The target is a DUF4240 domain-containing protein from Myroides.

Target sequence: MNKKELVKDLKPYSTLMNEEQYWAIIEASLENSKDQSGQSEYITKVLEKLTLEEIIGFSLTTSHLTNEIYSSHMWCAGYIMNSGCSDDGFMDFRDWVVSRGKEVYYKAKDNPDTLISEVNFGEGEYYSFECFESVAWDVFEKETGEEIFEYKDSLIEYNDDITFDWEEDDDESMQVICPQLYAYFEE

Starting minibinder: DILERLRARIERVARELEEAIEDRERAEGRSEDEREAAEKRVRFLKYRLQMIIERYEYFLRKEEERRR

Co-folded model of the target and the binder:
């Protein structure tokens, strides 16, 4: 049965992909690619073999993981690594962090300065992965003719606001949070 | 204030999307690579706008619940 027929009966779906499966996909994409374009192509081929619910679940897990690193200290890392970091830039930076795999992600969630291990894995001019989230969206639309957002029932609880404990004009405030990254990018 | 910041982002991204749509129209008759890039930009901005609106609506609902 093709997915264009299956989507007609699909109800909004809220179940995150199991993290073991999620990270297995991300880790395999890193092992089988040389850059973000190749990583996106690999993930595309994996998702094309999954059910519609699993594709939605992949997207929901991505959103969950990026939301879980929405913090003052992670923003400080993004600011240092990219020489500035707007709200949109921070969104793309967090996607990049997720794309670097489970170990990198969870170490950075606990301490963003550990991203010093990843300084050689930016693409182009930035530590940013704009199309990372769109892979699942594009696969879903290509296979069904429908936009994935009509079928995502997200239960994410977003943070109300960030109280920053660093300032862009206060070098010491950033150095306290991210000493290795600061030394690498500013010295 | 989170609602004011999100509203400003919505307005900014919406303007970027309008510009990207105009750029896509200007890319007609150009190389396949240029047309694909213009189309990708429009789709990306459309999805980014939808994500910001979802976040805005979340906080708007929370504000309304707090008033009760």
């Amino acid at each position: 049965m093709n997915k264009k027929e299956l989507v007609k009966d699909l109800k909004p779906y809220s179940t995150l992909m199991n993290e073991e499966q999620y990270w297995a996909i991300i880790e395999a994409s890193l092992e089988n690619s040389k850059d973000q374009s190749g990583q996106s192509e690999y993930i595309t081929k994996v998702l094309e073999k999954l059910t519609l619910e699993e594709i939605i679940g992949f997207s929901l897990t991505t959103s969950h993981l990026t939301n879980e690193i929405y913090s003052s200290h992670m923003w400080c890392a993004g600011y240092i690594m990219n020489s500035g970091c707007s709200d949109d830039g921070f969104m793309d930076f967090r996607d990049w962090v997720v794309s670097r795999g489970k170990e990198v992600y969870y170490k950075a969630k606990d301490n963003p300065d550990t991203l010093i291990s990843e300084v050689n894995f930016g693409e182009g001019e930035y530590y940013s992965f704009e199309c990372f989230e769109s892979v699942a969206w594009d696969v879903f639309e290509k296979e069904t003719g429908e936009e994935i957002f009509e079928y995502k029932d997200s239960l994410i609880e977003y943070n109300d606001d960030i109280t920053f404990d660093w300032e862009e004009d206060d070098d010491e405030s950033m150095q306290v949070i991210c000493p290795q990254l600061y030394a690498y990018f500013e010295e | 204030d989170i609602l004011e910041r999100l509203r400003a982002r919505i307005e900014r991204v919406a303007r970027e999307l309008e510009e990207a749509i105009e750029d896509r129209e200007r890319a007609e008759g150009r190389s396949e690579d240029e047309r694909e890039a213009a189309e990708k930009r429009v789709r990306f901005l459309k999805y980014r706008l939808q994500m910001i609106i979802e976040r805005y609506e979340y906080f708007l609902r929370k504000e309304e619940e707090r008033r009760r």

All structures and binding outcomes here are computed predictions, not measurements.

## Step 1: Arg43Lys

Binder Arg43, on helix 2, forms salt bridges with target Asp138 and Glu141. What is the predicted binding outcome of Arg43Lys?

Result: No meaningful shift. Lysine keeps only the Glu141 bridge, and binder Arg12 loses its bridge to target Asp88. Retaining positive charge at 43 may suffice. The starting design remains the current lead.

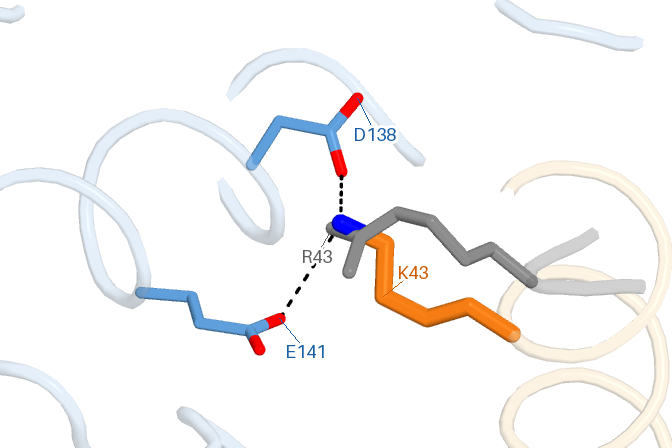
Arg43Lys beside target Asp138 and Glu141, with the old side chain gray, the new one orange and target residues blue. Only one of the repeated predictions is pictured each time, with dashes for its possible hydrogen bonds; some don't hold up in repeat predictions, and the text doesn't count them.

## Step 2: Glu57Asn

Binder Glu57, on helix 2, makes no consistent target contact. Should Glu57Asn go into an affinity-maturation round?

Result: Optional; predicted binding seems unaffected. Asparagine also stays clear of the target, which probably explains the indifference. The swap is left out.

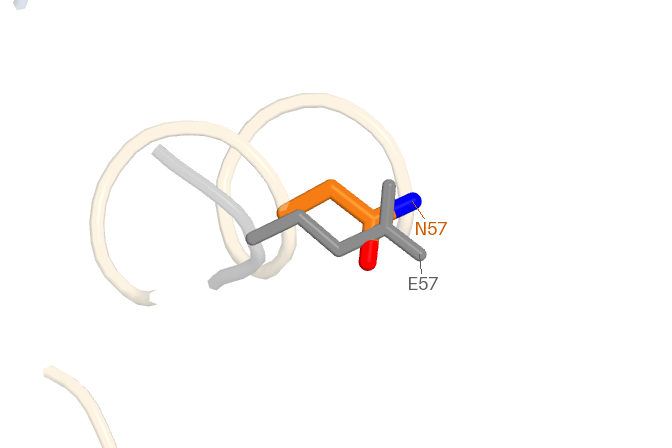
Glu57Asn, with no target residue near enough to draw.

## Step 3: Arg48Asn

Binder Arg48, on helix 2, forms a salt bridge with target Asp92. If the current lead acquires Arg48Asn, which way does predicted binding move?

Result: Downward, most likely, so Arg48 stays. The variant has no reliable modelled placement. Short, neutral asparagine presumably cannot replace a long cation reaching into this acidic patch.

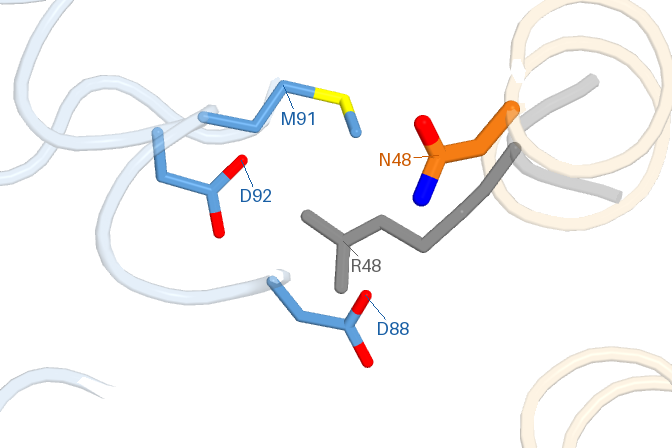
Arg48Asn near target Asp88, Met91 and Asp92.

## Step 4: Ile2Leu

Binder Ile2, at the start of helix 1, grazes target Asp160. Is Ile2Leu an improvement or a regression over the current lead?

Result: Neither; predicted binding is on par. Leucine rests against target Asp161, but exchanging similar hydrophobes at the interface edge seems to matter little. Ile2 stays.

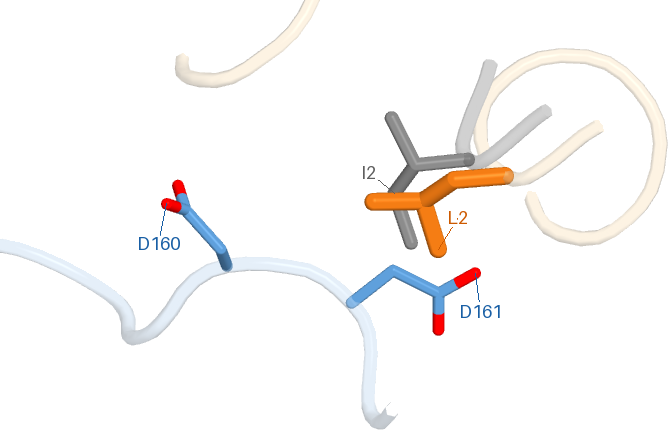
Ile2Leu near target Asp160 and Asp161.

## Step 5: Lys46Asn/Ile52Leu

On binder helix 2, Lys46 bridges to target Glu147, and Ile52 brushes target Asp88. Would you expect Lys46Asn/Ile52Leu to help engagement?

Result: No, modelled engagement seems unaffected. Asn46 only skims Glu147, and Leu52 has no lasting contact. Binder Phe44 gains packing on target Cys131, and binder Tyr58 gains hydrogen bonds to target Glu157 and the Tyr158 backbone. The bridge may be dispensable, or offset by these gains. Neither swap is kept.

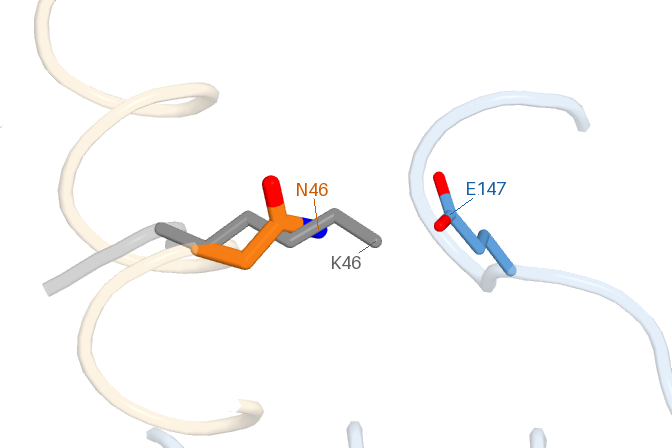
Lys46Asn beside target Glu147.

## Step 6: Lys46Ala/Gln50Gly

Binder Lys46 pairs with target Glu147, while Gln50, a turn along, lies against target Phe149. What is the predicted outcome of Lys46Ala/Gln50Gly?

Result: A reduction, with no dependable bound structure, and both are dropped. Glycine removes packing and tends to destabilize helices, making it a plausible culprit, but the swaps are not tested separately.

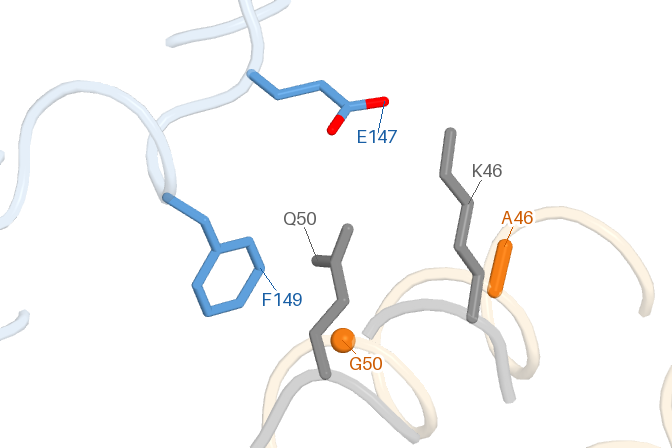
Lys46Ala/Gln50Gly near target Glu147 and Phe149.

## Step 7: Arg12Lys/Tyr47Leu

Binder Arg12, on helix 1, bridges to target Asp88. Tyr47, on helix 2, contacts target Trp137 and Phe149 and hydrogen-bonds to Glu141. Does Arg12Lys/Tyr47Leu belong in affinity maturation?

Result: Optional; computed binding is about the same. Lys12 keeps the bridge, and Leu47 nestles against target Glu133, Ser134, Trp137 and Phe149, while binder Met51 leaves Phe149. Tyrosine's ring and hydroxyl appear replaceable. The current lead stands.

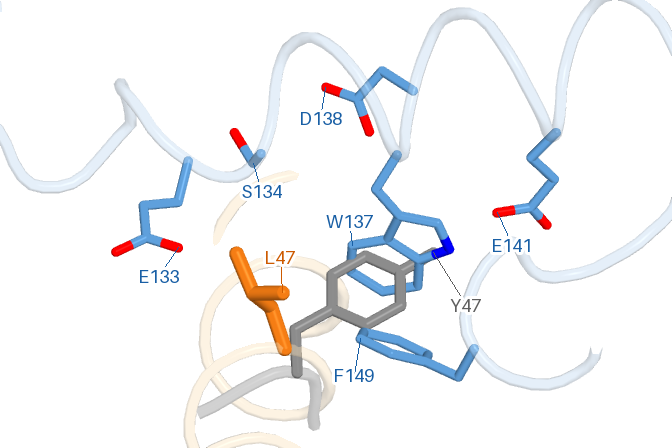
Tyr47Leu among target Glu133, Ser134, Trp137, Glu141 and Phe149.

## Step 8: Arg5Asn/Gln50Arg

Binder Arg5, on helix 1, lightly touches target Tyr70, and Gln50 rests on target Phe149. With Arg5Asn/Gln50Arg, where does predicted binding go?

Result: Probably nowhere. Asn5 grazes target Asp87, and Arg50 still leans on Phe149, its long stem apparently substituting for glutamine's. Neither is adopted.

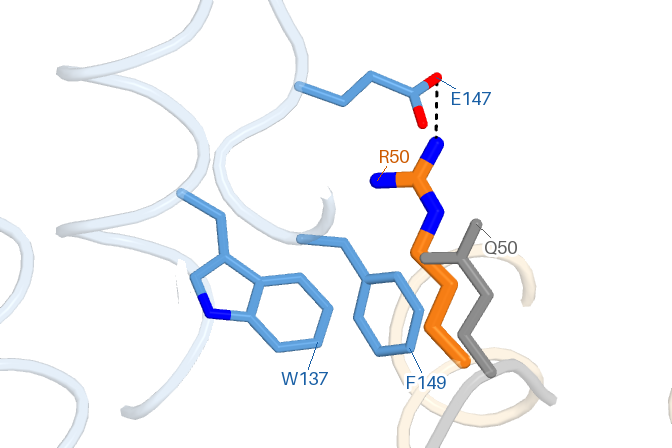
Gln50Arg near target Trp137, Glu147 and Phe149.

## Step 9: Lys46His

Binder Lys46 makes its salt bridge to target Glu147. Is Lys46His an improvement or a regression?

Result: Neither; it is predicted to perform on par. Histidine hydrogen-bonds to Glu147, while binder Ile2 and Tyr58 gain contacts with target Asp161 and Tyr158, respectively. Full positive charge seems unnecessary here. Lys46 stays.

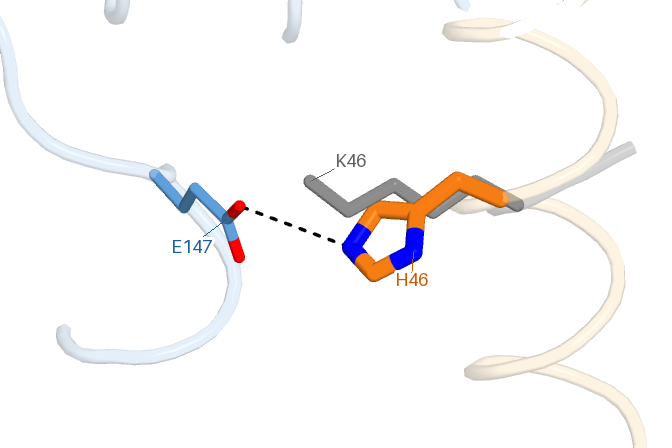
Lys46His beside target Glu147.

## Step 10: Arg48Ile/Gln50Glu

Binder Arg48 pairs with target Asp92, and Gln50 sits against target Phe149. Would you expect Arg48Ile/Gln50Glu to help engagement?

Result: No, it is predicted to hinder it severely, and no trustworthy complex emerges. Removing a cation and adding an anion likely suits this acidic surface poorly. Step 3 implicates Arg48, but each swap's share is unknown. Both are discarded.

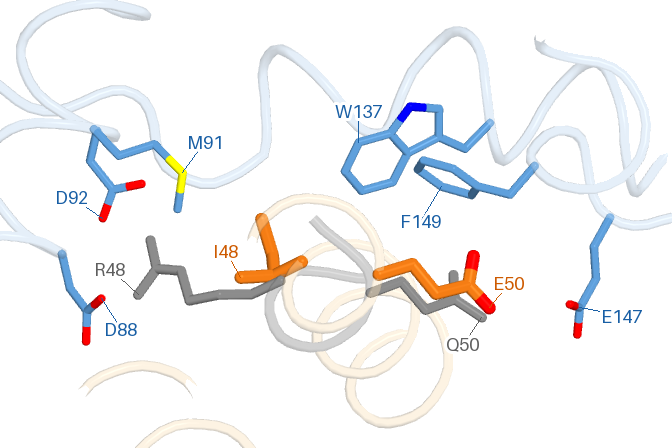
Arg48Ile/Gln50Glu near target Asp88, Asp92, Glu147 and Phe149.

## Step 11: Tyr47Thr/Met51Arg

On binder helix 2, Tyr47 and Met51 both press against target Trp137 and Phe149, and Tyr47 hydrogen-bonds to Glu141. What is the predicted outcome of Tyr47Thr/Met51Arg?

Result: A large improvement, and this becomes the current lead. Thr47 contacts target Glu133 and Trp137 and hydrogen-bonds to Ser134. Arg51 lies along target Met91 and Glu133 and bridges to Asp95. Binder Gln50 gains packing on Trp137, and Ile52 on Met91. Smaller threonine may let the helix settle while arginine reaches another carboxylate, though neither swap can be credited alone.

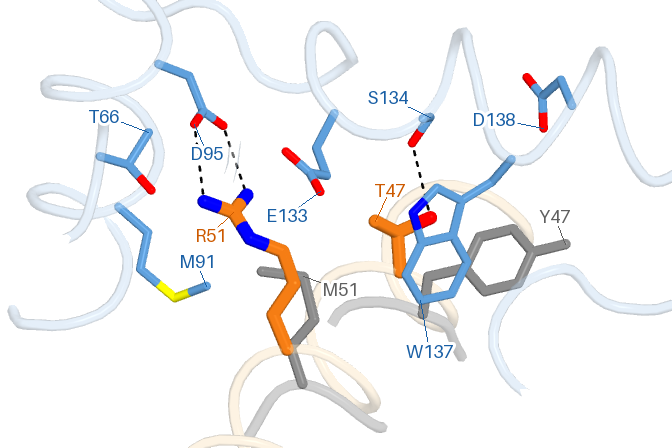
Tyr47Thr/Met51Arg among target Met91, Asp95, Glu133, Ser134 and Trp137.

## Step 12: Phe44Leu

Binder Phe44, on helix 2, lies against target Glu130. Should Phe44Leu go into affinity maturation?

Result: No; it seems to undermine predicted binding badly, leaving the binder's placement uncertain. Leucine is also hydrophobic, so the ring's size or flatness probably matters. Phe44 stays.

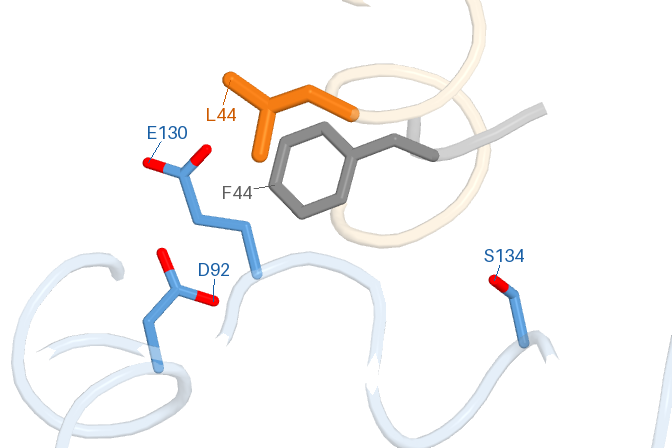
Phe44Leu near target Asp92, Glu130 and Ser134.

## Step 13: Arg9Trp

Binder Arg9, on helix 1, rests on target Asp87 and bridges to Asp87 and Asp88. If the current lead acquires Arg9Trp, which way does predicted binding move?

Result: Upward, most likely, and the swap is carried forward. Tryptophan covers target Asp87, Asp88 and Met91 and hydrogen-bonds to Asp88. Binder Arg55 gains a hydrogen bond to the target Asn159 backbone. The indole's broad packing seems to outweigh the lost bridges, even though binder Ile52 leaves Met91 and binder Glu16 nears the like-charged Asp88.

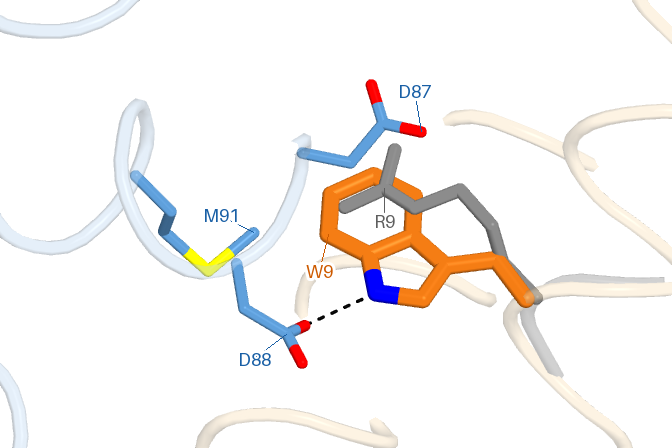
Arg9Trp against target Asp87, Asp88 and Met91.

## Step 14: Arg55Tyr

Binder Arg55, on helix 2, lies against target Tyr70 and Tyr158, hydrogen-bonding to Tyr70 and the Asn159 backbone. Is Arg55Tyr an improvement or a regression?

Result: A large predicted regression, so Arg55 stays. Tyrosine retains only the Tyr158 packing. Its rigid ring probably cannot reproduce arginine's reach and hydrogen bonding between these loops.

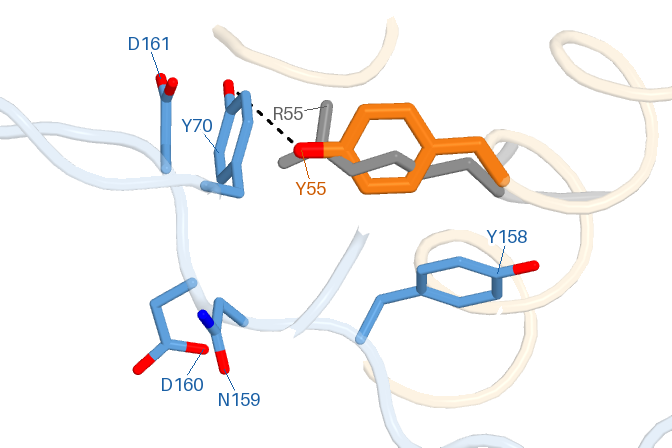
Arg55Tyr near target Tyr70, Tyr158 and Asn159.

## Step 15: Gln50Tyr/Phe59His

On binder helix 2, Gln50 contacts target Trp137 and Phe149, and Phe59 contacts target Tyr158 and Asp160. Would you expect Gln50Tyr/Phe59His to help engagement?

Result: No, predicted engagement seems unaffected. Tyr50 keeps the same partners, while His59 leaves Tyr158 but hydrogen-bonds to Asp160. Binder Ile2 and Arg55 gain packing on Asp160, but Arg55 loses some contacts and nears target Arg94, and binder Arg5 loses a bridge to target Asp161. Gains and losses may cancel. Neither swap is kept.

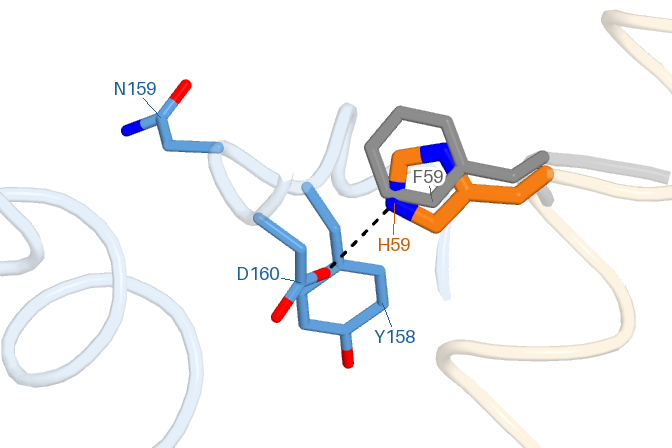
Phe59His near target Tyr158, Asn159 and Asp160.

## Step 16: Lys46Arg

Binder Lys46 still pairs with target Glu147. What is the predicted outcome of Lys46Arg?

Result: No meaningful shift. Arginine preserves the bridge, although binder Glu54 loses a hydrogen bond to target Tyr158. Position 46 again appears tolerant, and the current lead is unchanged.

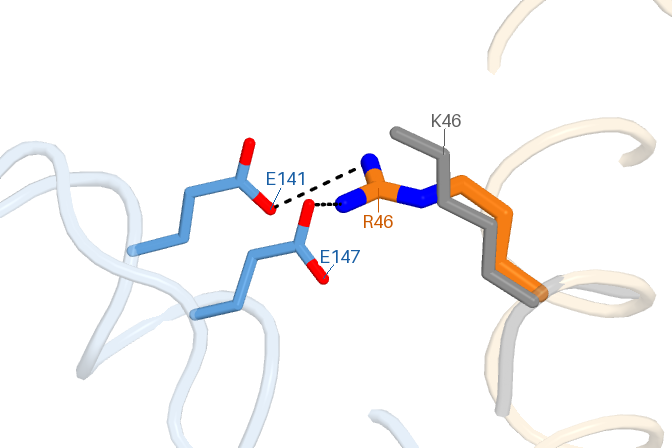
Lys46Arg near target Glu141 and Glu147.

## Step 17: Gln50Lys

Binder Gln50 rests on target Trp137 and Phe149. Should Gln50Lys go into affinity maturation?

Result: No; it seems to weaken predicted binding. Lysine keeps Phe149 and bridges to target Glu147 but leaves Trp137. Binder Arg51 gains a bridge to target Glu133, while Thr47 loses Glu133 and Ser134. Arginine was tolerated here in an earlier paired swap, so disturbed local fit is a likelier cause than charge. Gln50 stays.

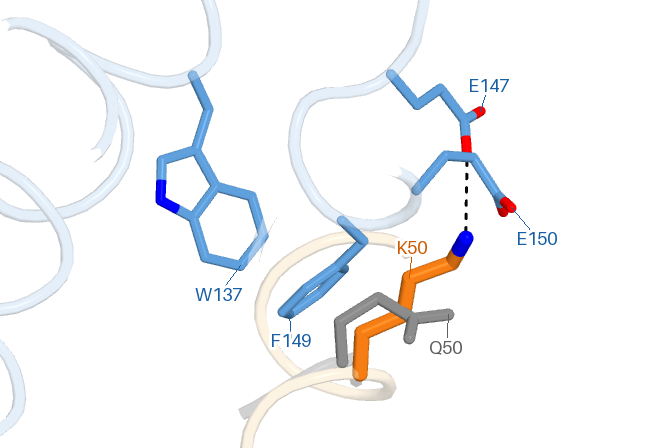
Gln50Lys near target Trp137, Glu147 and Phe149.

## What this target wants

The best design carries Arg9Trp/Tyr47Thr/Met51Arg. It is predicted to bind far better than the start, with a confidently modelled interface.

Final sequence: DILERLRAWIERVARELEEAIEDRERAEGRSEDEREAAEKRVRFLKTRLQRIIERYEYFLRKEEERRR

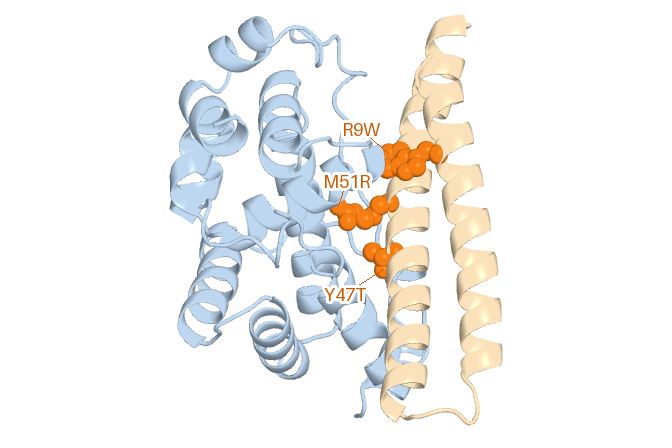
The final complex, target pale blue and binder pale orange, with side chains changed from the start as orange spheres.

The predictions favor well-placed arginines on binder helix 2: Arg48 against target Asp88 and Asp92, Arg55 against target Tyr70, Tyr158 and Asn159, and Arg51 reaching target Asp95, together with small, polar Thr47 beside target Ser134. They also favor aromatic rings at binder 44, on target Glu130, and at binder 9, over target Asp87, Asp88 and Met91. Binder position 50 seems best served by a side chain, such as glutamine, that packs against both Trp137 and Phe149 of the target.

Binder positions 2, 43, 46 and 57 look more forgiving. The predictions argue against replacing Arg48 with a short neutral residue, Arg55 with tyrosine, Phe44 with leucine or Gln50 with lysine. Glycine and glutamate at 50 are suspect, though tested only in pairs. Even on this acidic target, an added salt bridge does not guarantee better predicted binding.